Fitting a minibinder to an AraC/XylS-type protein

How should a small helical protein cover a surface where greasy and aromatic side chains lie among charged ones? Burying nonpolar surface is generally favorable, but a polar group stripped of its water needs a new partner. This site, on an HTH araC/xylS-type domain-containing protein from Vibrionaceae, sets that problem for a 63-residue minibinder.

Target sequence: MGLDIPLIDKRVVNHFQQCLREDNSLALRHALLADLALEVKLPFSMDTSSASYVPYNVFILFLQRLRANLSSNEFIAVLLESANQAAKELRFSALSIQDFLDAFPIEKLSVEQSKEGLLVSFERSMQSASRVESELFLIAYTHAYLQAHYAELGKPIRYDLMTANSQVLSELKIQTKTPQYLGQEQTCIHYAPLDTVGVLSVVRAKAKAKAKHMTDARKVAEALSSYIGRIDIDLDTFCALNEIGKRTAQRALKREETTYKAIKESLVIEFAKRVISQQGYSISDVALHLGYADSSQFIRAFKRVNGITPYQWQKGRRKIK

Starting binder sequence: FTEEDKKEIEEFNEAFEKVRQKLIKRIEDAGGTEEKARQQMQSFNKYKQESLEDLLKRMEKRH

Backbone model:
Amino acid sequence: MGLDIPLIDKRVVNHFQQCLREDNSLALRHALLADLALEVKLPFSMDTSSASYVPYNVFILFLQRLRANLSSNEFIAVLLESANQAAKELRFSALSIQDFLDAFPIEKLSVEQSKEGLLVSFERSMQSASRVESELFLIAYTHAYLQAHYAELGKPIRYDLMTANSQVLSELKIQTKTPQYLGQEQTCIHYAPLDTVGVLSVVRAKAKAKAKHMTDARKVAEALSSYIGRIDIDLDTFCALNEIGKRTAQRALKREETTYKAIKESLVIEFAKRVISQQGYSISDVALHLGYADSSQFIRAFKRVNGITPYQWQKGRRKIK
Amino acid sequence: FTEEDKKEIEEFNEAFEKVRQKLIKRIEDAGGTEEKARQQMQSFNKYKQESLEDLLKRMEKRH
Repeated sequence: MGLDIPLIDKRVVNHFQQCLREDNSLALRHALLADLALEVKLPFSMDTSSASYVPYNVFILFLQRLRANLSSNEFIAVLLESANQAAKELRFSALSIQDFLDAFPIEKLSVEQSKEGLLVSFERSMQSASRVESELFLIAYTHAYLQAHYAELGKPIRYDLMTANSQVLSELKIQTKTPQYLGQEQTCIHYAPLDTVGVLSVVRAKAKAKAKHMTDARKVAEALSSYIGRIDIDLDTFCALNEIGKRTAQRALKREETTYKAIKESLVIEFAKRVISQQGYSISDVALHLGYADSSQFIRAFKRVNGITPYQWQKGRRKIK
Repeated sequence: FTEEDKKEIEEFNEAFEKVRQKLIKRIEDAGGTEEKARQQMQSFNKYKQESLEDLLKRMEKRH
């Protein structure tokens, strides 16, 4: 039994934030958008980070705060437009279905052709499944992905939604003109039947793909990595952000013969290696930046993880170059 | 830049300063160190700069 820590690709999050900044209807609200992200600890400006992922629960919380501060019309419009822009800017047409599933917190995606049309079905983590903002985000981005790979794909003719919440869903129906069935056991997108040429193309779209397996230790590491060098996150805060039980997380990591402290130390040291290599900071400055009480503690931790001192590491980089 | 452009930049700076002050207060209330404060402020400053660049691109497009 694994930890429920869904992850989203940092580039998707960064692009979504950029779409918000570029939206003319939100032009005077940039500071509000920053404030909402700060409130939920959504990382900023991830293009310079070595992290691959952001905790998806944090992104969902951001979407919830965004929805609370926008009209339903504004929220749905931004969501749909960001999906369209992402298909172009993140080059969805160049992503394999596995690349897409590596970027989005979808456990399994099925795309099946039949006489009734094309059926797209999702399996999502329990945290993702319980949130209307996540369901709407994922159907919009999955549609954009599929349309980038199959230009003749029309608009959806029906959504099956697991959510029973109807407040924001009225606006989705208005803007998409797509009927919705609520309280369903599975999230699905339905498309019209395709002609003979479309059948040949859709043969490639009949796919079942599953998210790559991650160990619980790797999930924790990937979720924490977006905060290294930015915000110091202790175990209590990490568990609160990801809505997981502290004892459950500790037991899961113990089964893998590690701890949150060990994972965090390894991530901090890997970050330190990059800073030392790229910026030429003194060893003591790096130690202070990363929150070590003194250089000696940092040097010992660095050597414990890497087998050599940070000074030896820095010299080795200069020799190679 | 027009006078309207200059006013919009001023409003931008004022709104972000208000958020900056809220961030400082949250860090102080949490008992954070100066180094932890710098880490969070660094990310905020980069986001503000990215937002300013987008604003300036929008102004150029109008002209």

However plausible, all structures and binding effects here are computed, not measured. Each step makes a substitution in the working design, meaning the best binder so far.

Problem 1. Make a call on Gln40Phe: keep, cut, or indifferent?

Solution. Cut; predicted binding worsens sharply. Gln40, in the binder's second helix, rests against target Ile231. With phenylalanine there, the binder has no reliably modelled placement, so contacts cannot be compared. The position may be unable to accommodate a rigid, bulky ring.

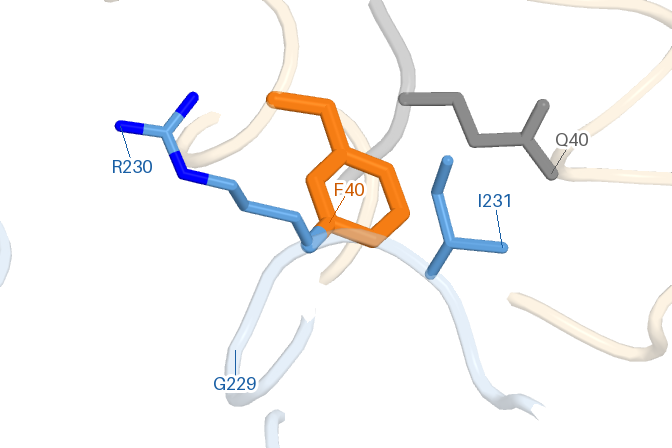
Gln40Phe beside target Gly229, Arg230 and Ile231, with the old side chain gray, the new one orange and target residues blue. In every panel, a dashed line is a polar contact in that particular model; the text follows the consensus of the predictions, so the two can differ.

Problem 2. Were the binder to carry Gln39Phe, how would it fare against the working design?

Solution. Far better, by prediction, and it becomes the working design. Gln39, in the second helix, touches target Gly229 and Arg230 and hydrogen-bonds to the backbone of His289. Phenylalanine gives up that bond but nestles among target Gly229, Phe271, Val275, Tyr281, His289 and Leu290. Burying a ring in this largely nonpolar pocket probably outweighs the losses, which include the salt bridge from binder Arg26 to target Asp35.

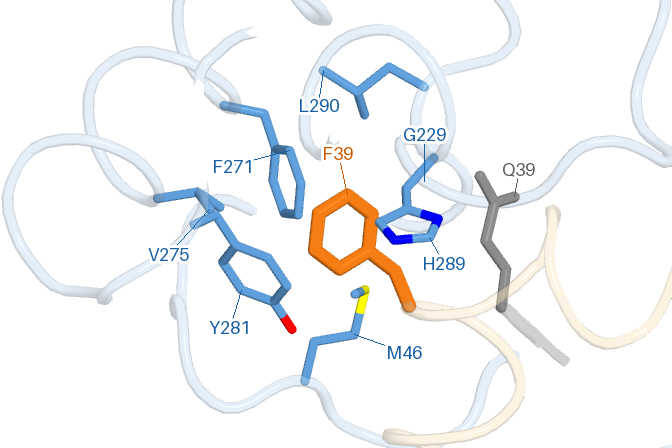
Gln39Phe with target Gly229, Phe271, Val275, Tyr281, His289 and Leu290.

Problem 3. If Arg38Phe were adopted, would it be worth keeping?

Solution. No, modelled binding declines, so Arg38 stays. This second-helix arginine lies against target His289, and phenylalanine keeps that contact while adding Tyr281. The contacts do not explain the decline, though the position may prefer a polar side chain.

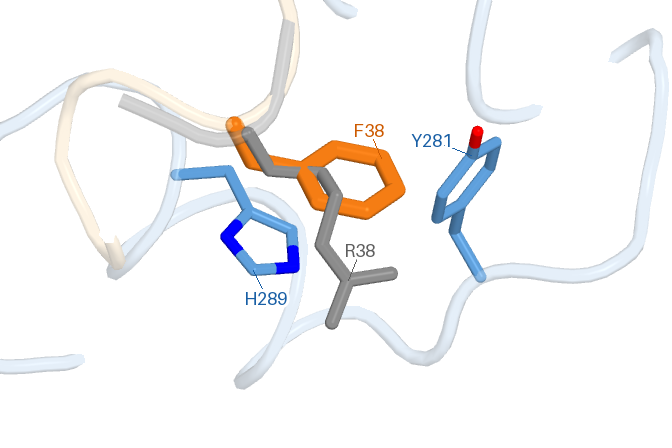
Arg38Phe with target Tyr281 and His289.

Problem 4. Rank Phe16Val against the working design: which should bind more strongly?

Solution. The working design, by a wide predicted margin, so Phe16 remains. From the first helix, its ring covers target His30, Ala31 and Ala34. The valine variant yields no trustworthy bound structure. Valine is probably too short to span this patch, and its branched shape also suits helices less well.

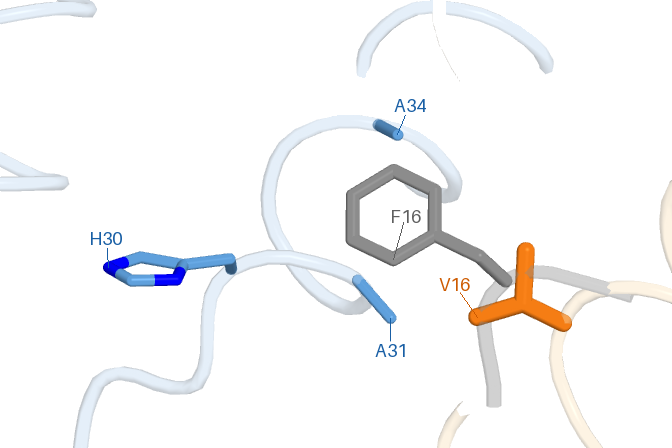
Phe16Val, with the variant laid onto the earlier design's pose, beside target His30, Ala31 and Ala34.

Problem 5. Is the Ser51Asn variant worth synthesizing if the goal is tighter binding?

Solution. No, it is predicted to bind much worse and is dropped. Ser51, in the second helix, sits against target His30 and makes a backbone hydrogen bond to it. Asparagine preserves both interactions and also reaches target Arg21, but that arginine loses its contact with binder Tyr47 and its salt bridge with binder Glu50. The larger side chain seems to disturb a closely fitted neighborhood.

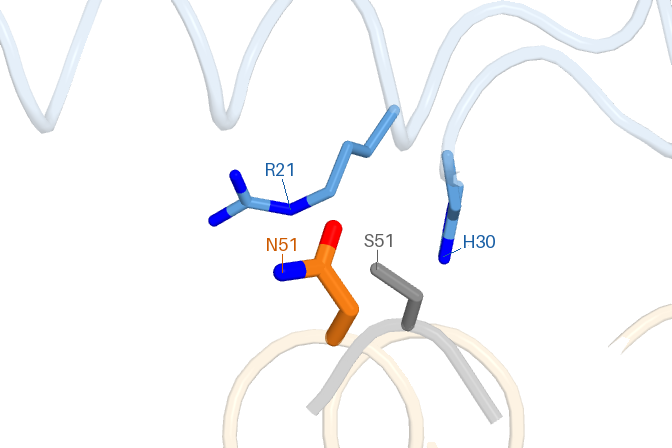
Ser51Asn with target Arg21 and His30.

Problem 6. If Asp54Ile were made, would you call the result a stronger or weaker binder?

Solution. Stronger, as computed, and the substitution is carried forward. Asp54, in the second helix, forms a salt bridge with target Arg21 but sits near the like charge of Glu22. Isoleucine instead leans on target Arg21 and His30, while binder Tyr47 and Ser51 gain hydrogen bonds to Arg21. Relief of repulsion, together with new packing, plausibly more than repays the lost bridge.

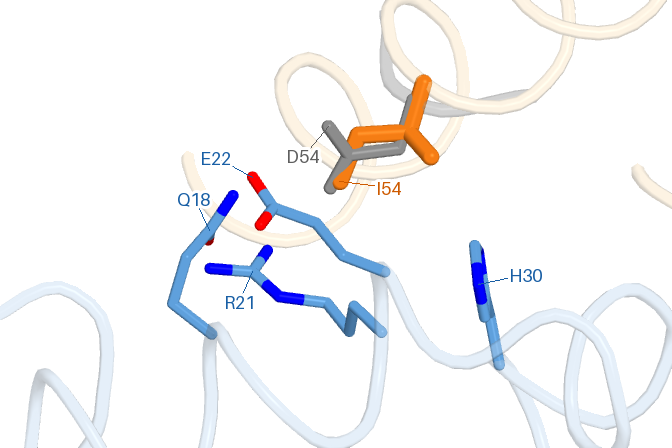
Asp54Ile with target Gln18, Arg21, Glu22 and His30.

Problem 7. What is your call on Lys46Ser: keep, cut, or indifferent?

Solution. Indifferent; predicted binding is flat, and Lys46 stays. This second-helix lysine lies against target Ser45, which the shorter serine only grazes. That contact apparently contributes little.

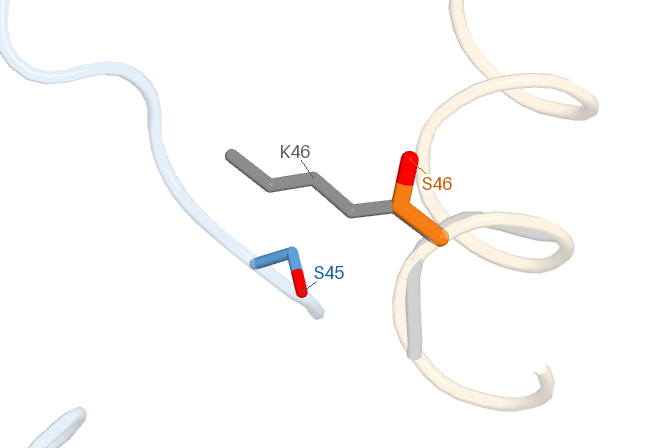
Lys46Ser with target Ser45.

Problem 8. Were the binder to carry Lys36Leu, how would it compare with the working design?

Solution. It is expected to bind worse and is set aside. Lys36, in the binder's connecting loop, touches target Leu288 and makes a backbone hydrogen bond to His289. Leucine merely rests on that histidine. Nearby, binder Glu35 and Arg38 lose interactions with target His289, and binder Phe39 loses touch with target Leu290. The cost may come from loosening this whole region.

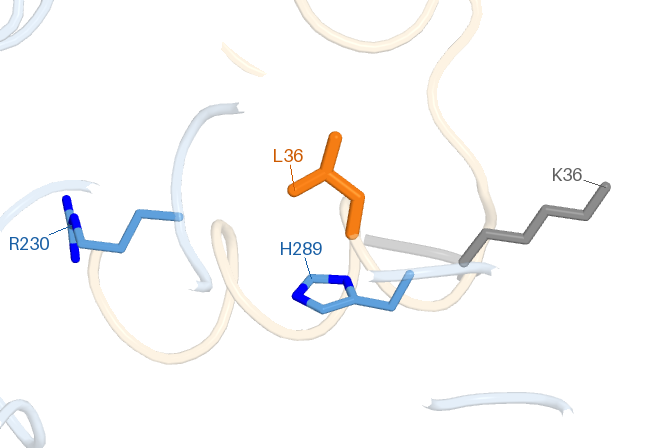
Lys36Leu, with the old binder laid onto the new pose, beside target Arg230 and His289.

Problem 9. If Gln40Glu were adopted, would it earn its place?

Solution. Not especially; computed binding hardly changes, and Gln40 is retained. In the working design, the glutamine now contacts target Arg230. Glutamate adds a salt bridge to it and touches target Ile231, while binder Phe39 loses contact with target Leu290. Its similar shape probably lets glutamate fit where phenylalanine does not, but the cost of partly burying a charge may cancel the bridge's benefit.

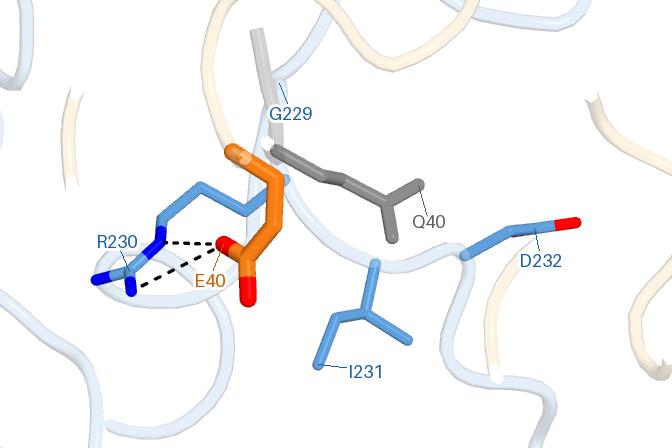
Gln40Glu with target Gly229, Arg230, Ile231 and Asp232.

Problem 10. Rank Arg38Ser against the working design: which should hold the target more tightly?

Solution. Neither; they are predicted to be equivalent, and Arg38 remains. The arginine now lies against target Tyr281 and His289, whereas serine touches only the histidine and hydrogen-bonds to it. Alongside the phenylalanine result, this suggests that polarity matters more here than size.

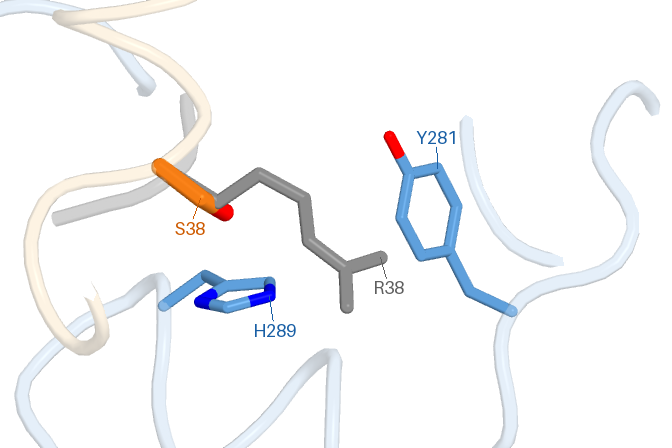
Arg38Ser with target Tyr281 and His289.

Problem 11. Is the Phe39Trp variant worth making for tighter binding?

Solution. Probably not; modelled binding looks unchanged, so Phe39 stays. Tryptophan meets the same target residues: Gly229, Phe271, Val275, Tyr281, His289 and Leu290. Binder Gln42 meanwhile loses its hydrogen bond to target Tyr281. The pocket seems to accept a larger ring without rewarding it.

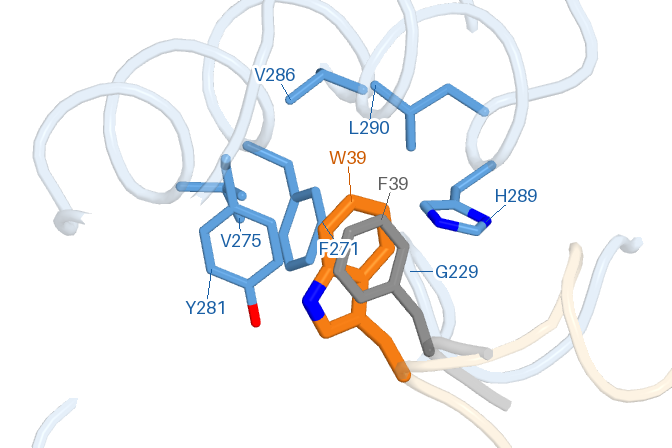
Phe39Trp with target Gly229, Phe271, Val275, Tyr281, His289 and Leu290.

Problem 12. If Arg58Tyr were made, would the binder be stronger or weaker?

Solution. Stronger, the prediction says, and Tyr58 joins the working design. Near the end of the second helix, Arg58 touches target Ala27, while tyrosine covers both Ala27 and Asn24 in that target loop. A flat ring may settle there better than a flexible, charged chain. Binder Glu8 also gains contact with target Leu28, but this happens in steps with no improvement too, so it is an unlikely explanation.

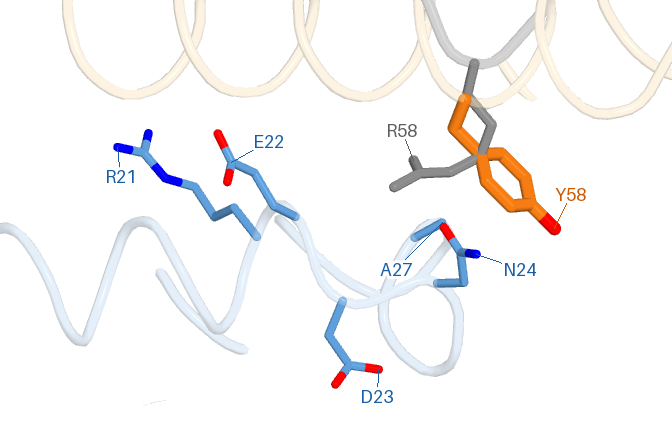
Arg58Tyr with target Arg21, Glu22, Asp23, Asn24 and Ala27.

Problem 13. Give a verdict on Ile54Tyr: keep, cut, or indifferent?

Solution. Indifferent; computed binding holds level, and Ile54 stays. The isoleucine now contacts target Arg21, Glu22 and His30, and tyrosine trades His30 for Gln18. Both offer uncharged packing surface, which fits the idea that aspartate's charge is the liability at this position.

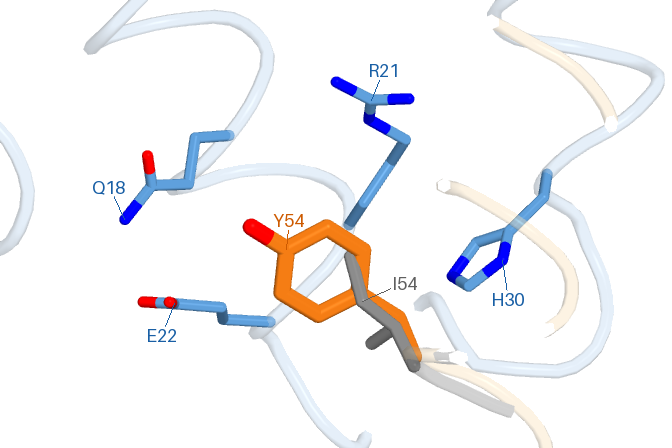
Ile54Tyr with target Gln18, Arg21, Glu22 and His30.

Problem 14. How would a binder carrying Phe39Tyr fare relative to the working design?

Solution. About on par, by prediction, so Phe39 is kept. Of phenylalanine's pocket contacts, tyrosine retains only target Phe271 and His289, perhaps because its hydroxyl resists burial. Elsewhere, binder Ala30 meets target Asp232 and binder Glu35 meets target Leu288. These gains may compensate, or the remaining ring contacts may suffice; the contacts do not settle which.

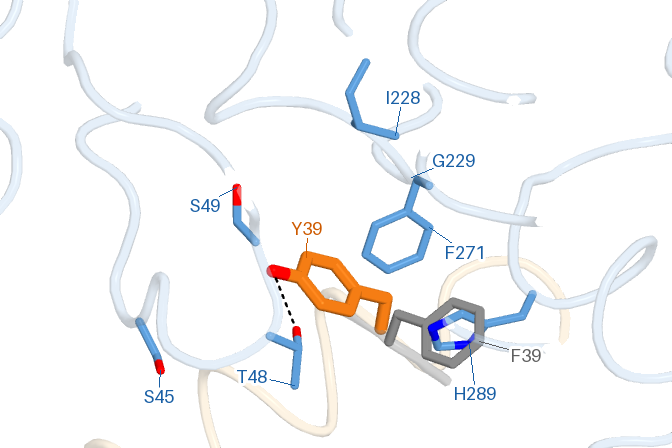
Phe39Tyr with target Ser45, Thr48, Ser49, Ile228, Gly229, Phe271 and His289.

Problem 15. If Ser51Glu were adopted, would it be worth keeping for binding?

Solution. No, predicted binding falls, and Ser51 remains. The serine hydrogen-bonds to target Arg21 and engages His30 through packing and a backbone hydrogen bond. Glutamate forms a salt bridge with target Arg21 but abandons His30, and binder Tyr58 loses target Ala27. As with asparagine, a larger side chain appears to unsettle its neighbors.

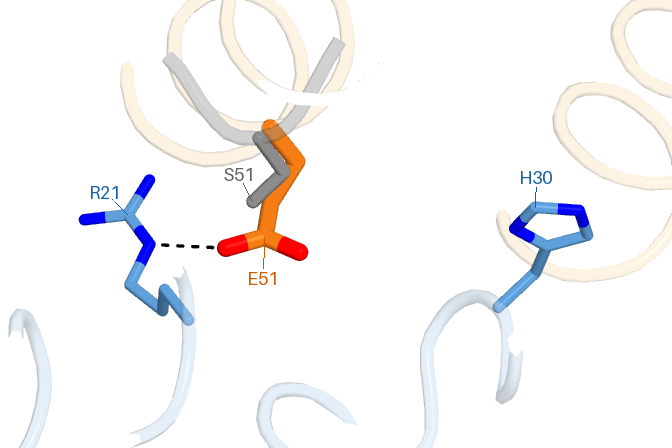
Ser51Glu with target Arg21 and His30.

The best design overall carries Gln39Phe, Asp54Ile and Arg58Tyr. Its interface is modelled with confidence, and it is predicted to bind far better than the start.

Final sequence: FTEEDKKEIEEFNEAFEKVRQKLIKRIEDAGGTEEKARFQMQSFNKYKQESLEILLKYMEKRH

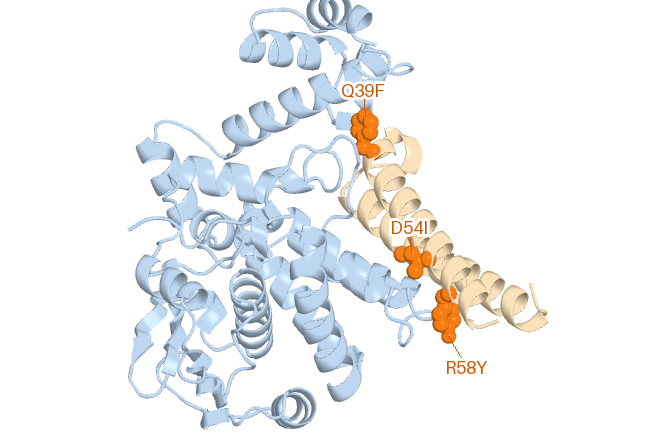
The whole final complex, with the target pale blue, the binder pale orange and side chains that differ from the start as orange spheres.

What does this target want from a binder? The predictions favor aromatic anchors on both helices. Binder position 39 needs a ring against target Phe271 and His289, with phenylalanine, tryptophan and tyrosine faring alike, while binder Phe16 covers target His30, Ala31 and Ala34. They also favor a small serine at binder position 51, an uncharged isoleucine or tyrosine at 54 beside target Arg21 and Glu22, and tyrosine at binder position 58 against target Asn24 and Ala27.

Around the binder's loop, the predictions favor polar residues: lysine at 36, arginine or serine at 38, and glutamine or glutamate at 40. Position 46 accepts lysine or serine. The binder changes to avoid are phenylalanine at 38 or 40, leucine at 36, valine at 16, asparagine or glutamate at 51, and a return to negative charge at 54.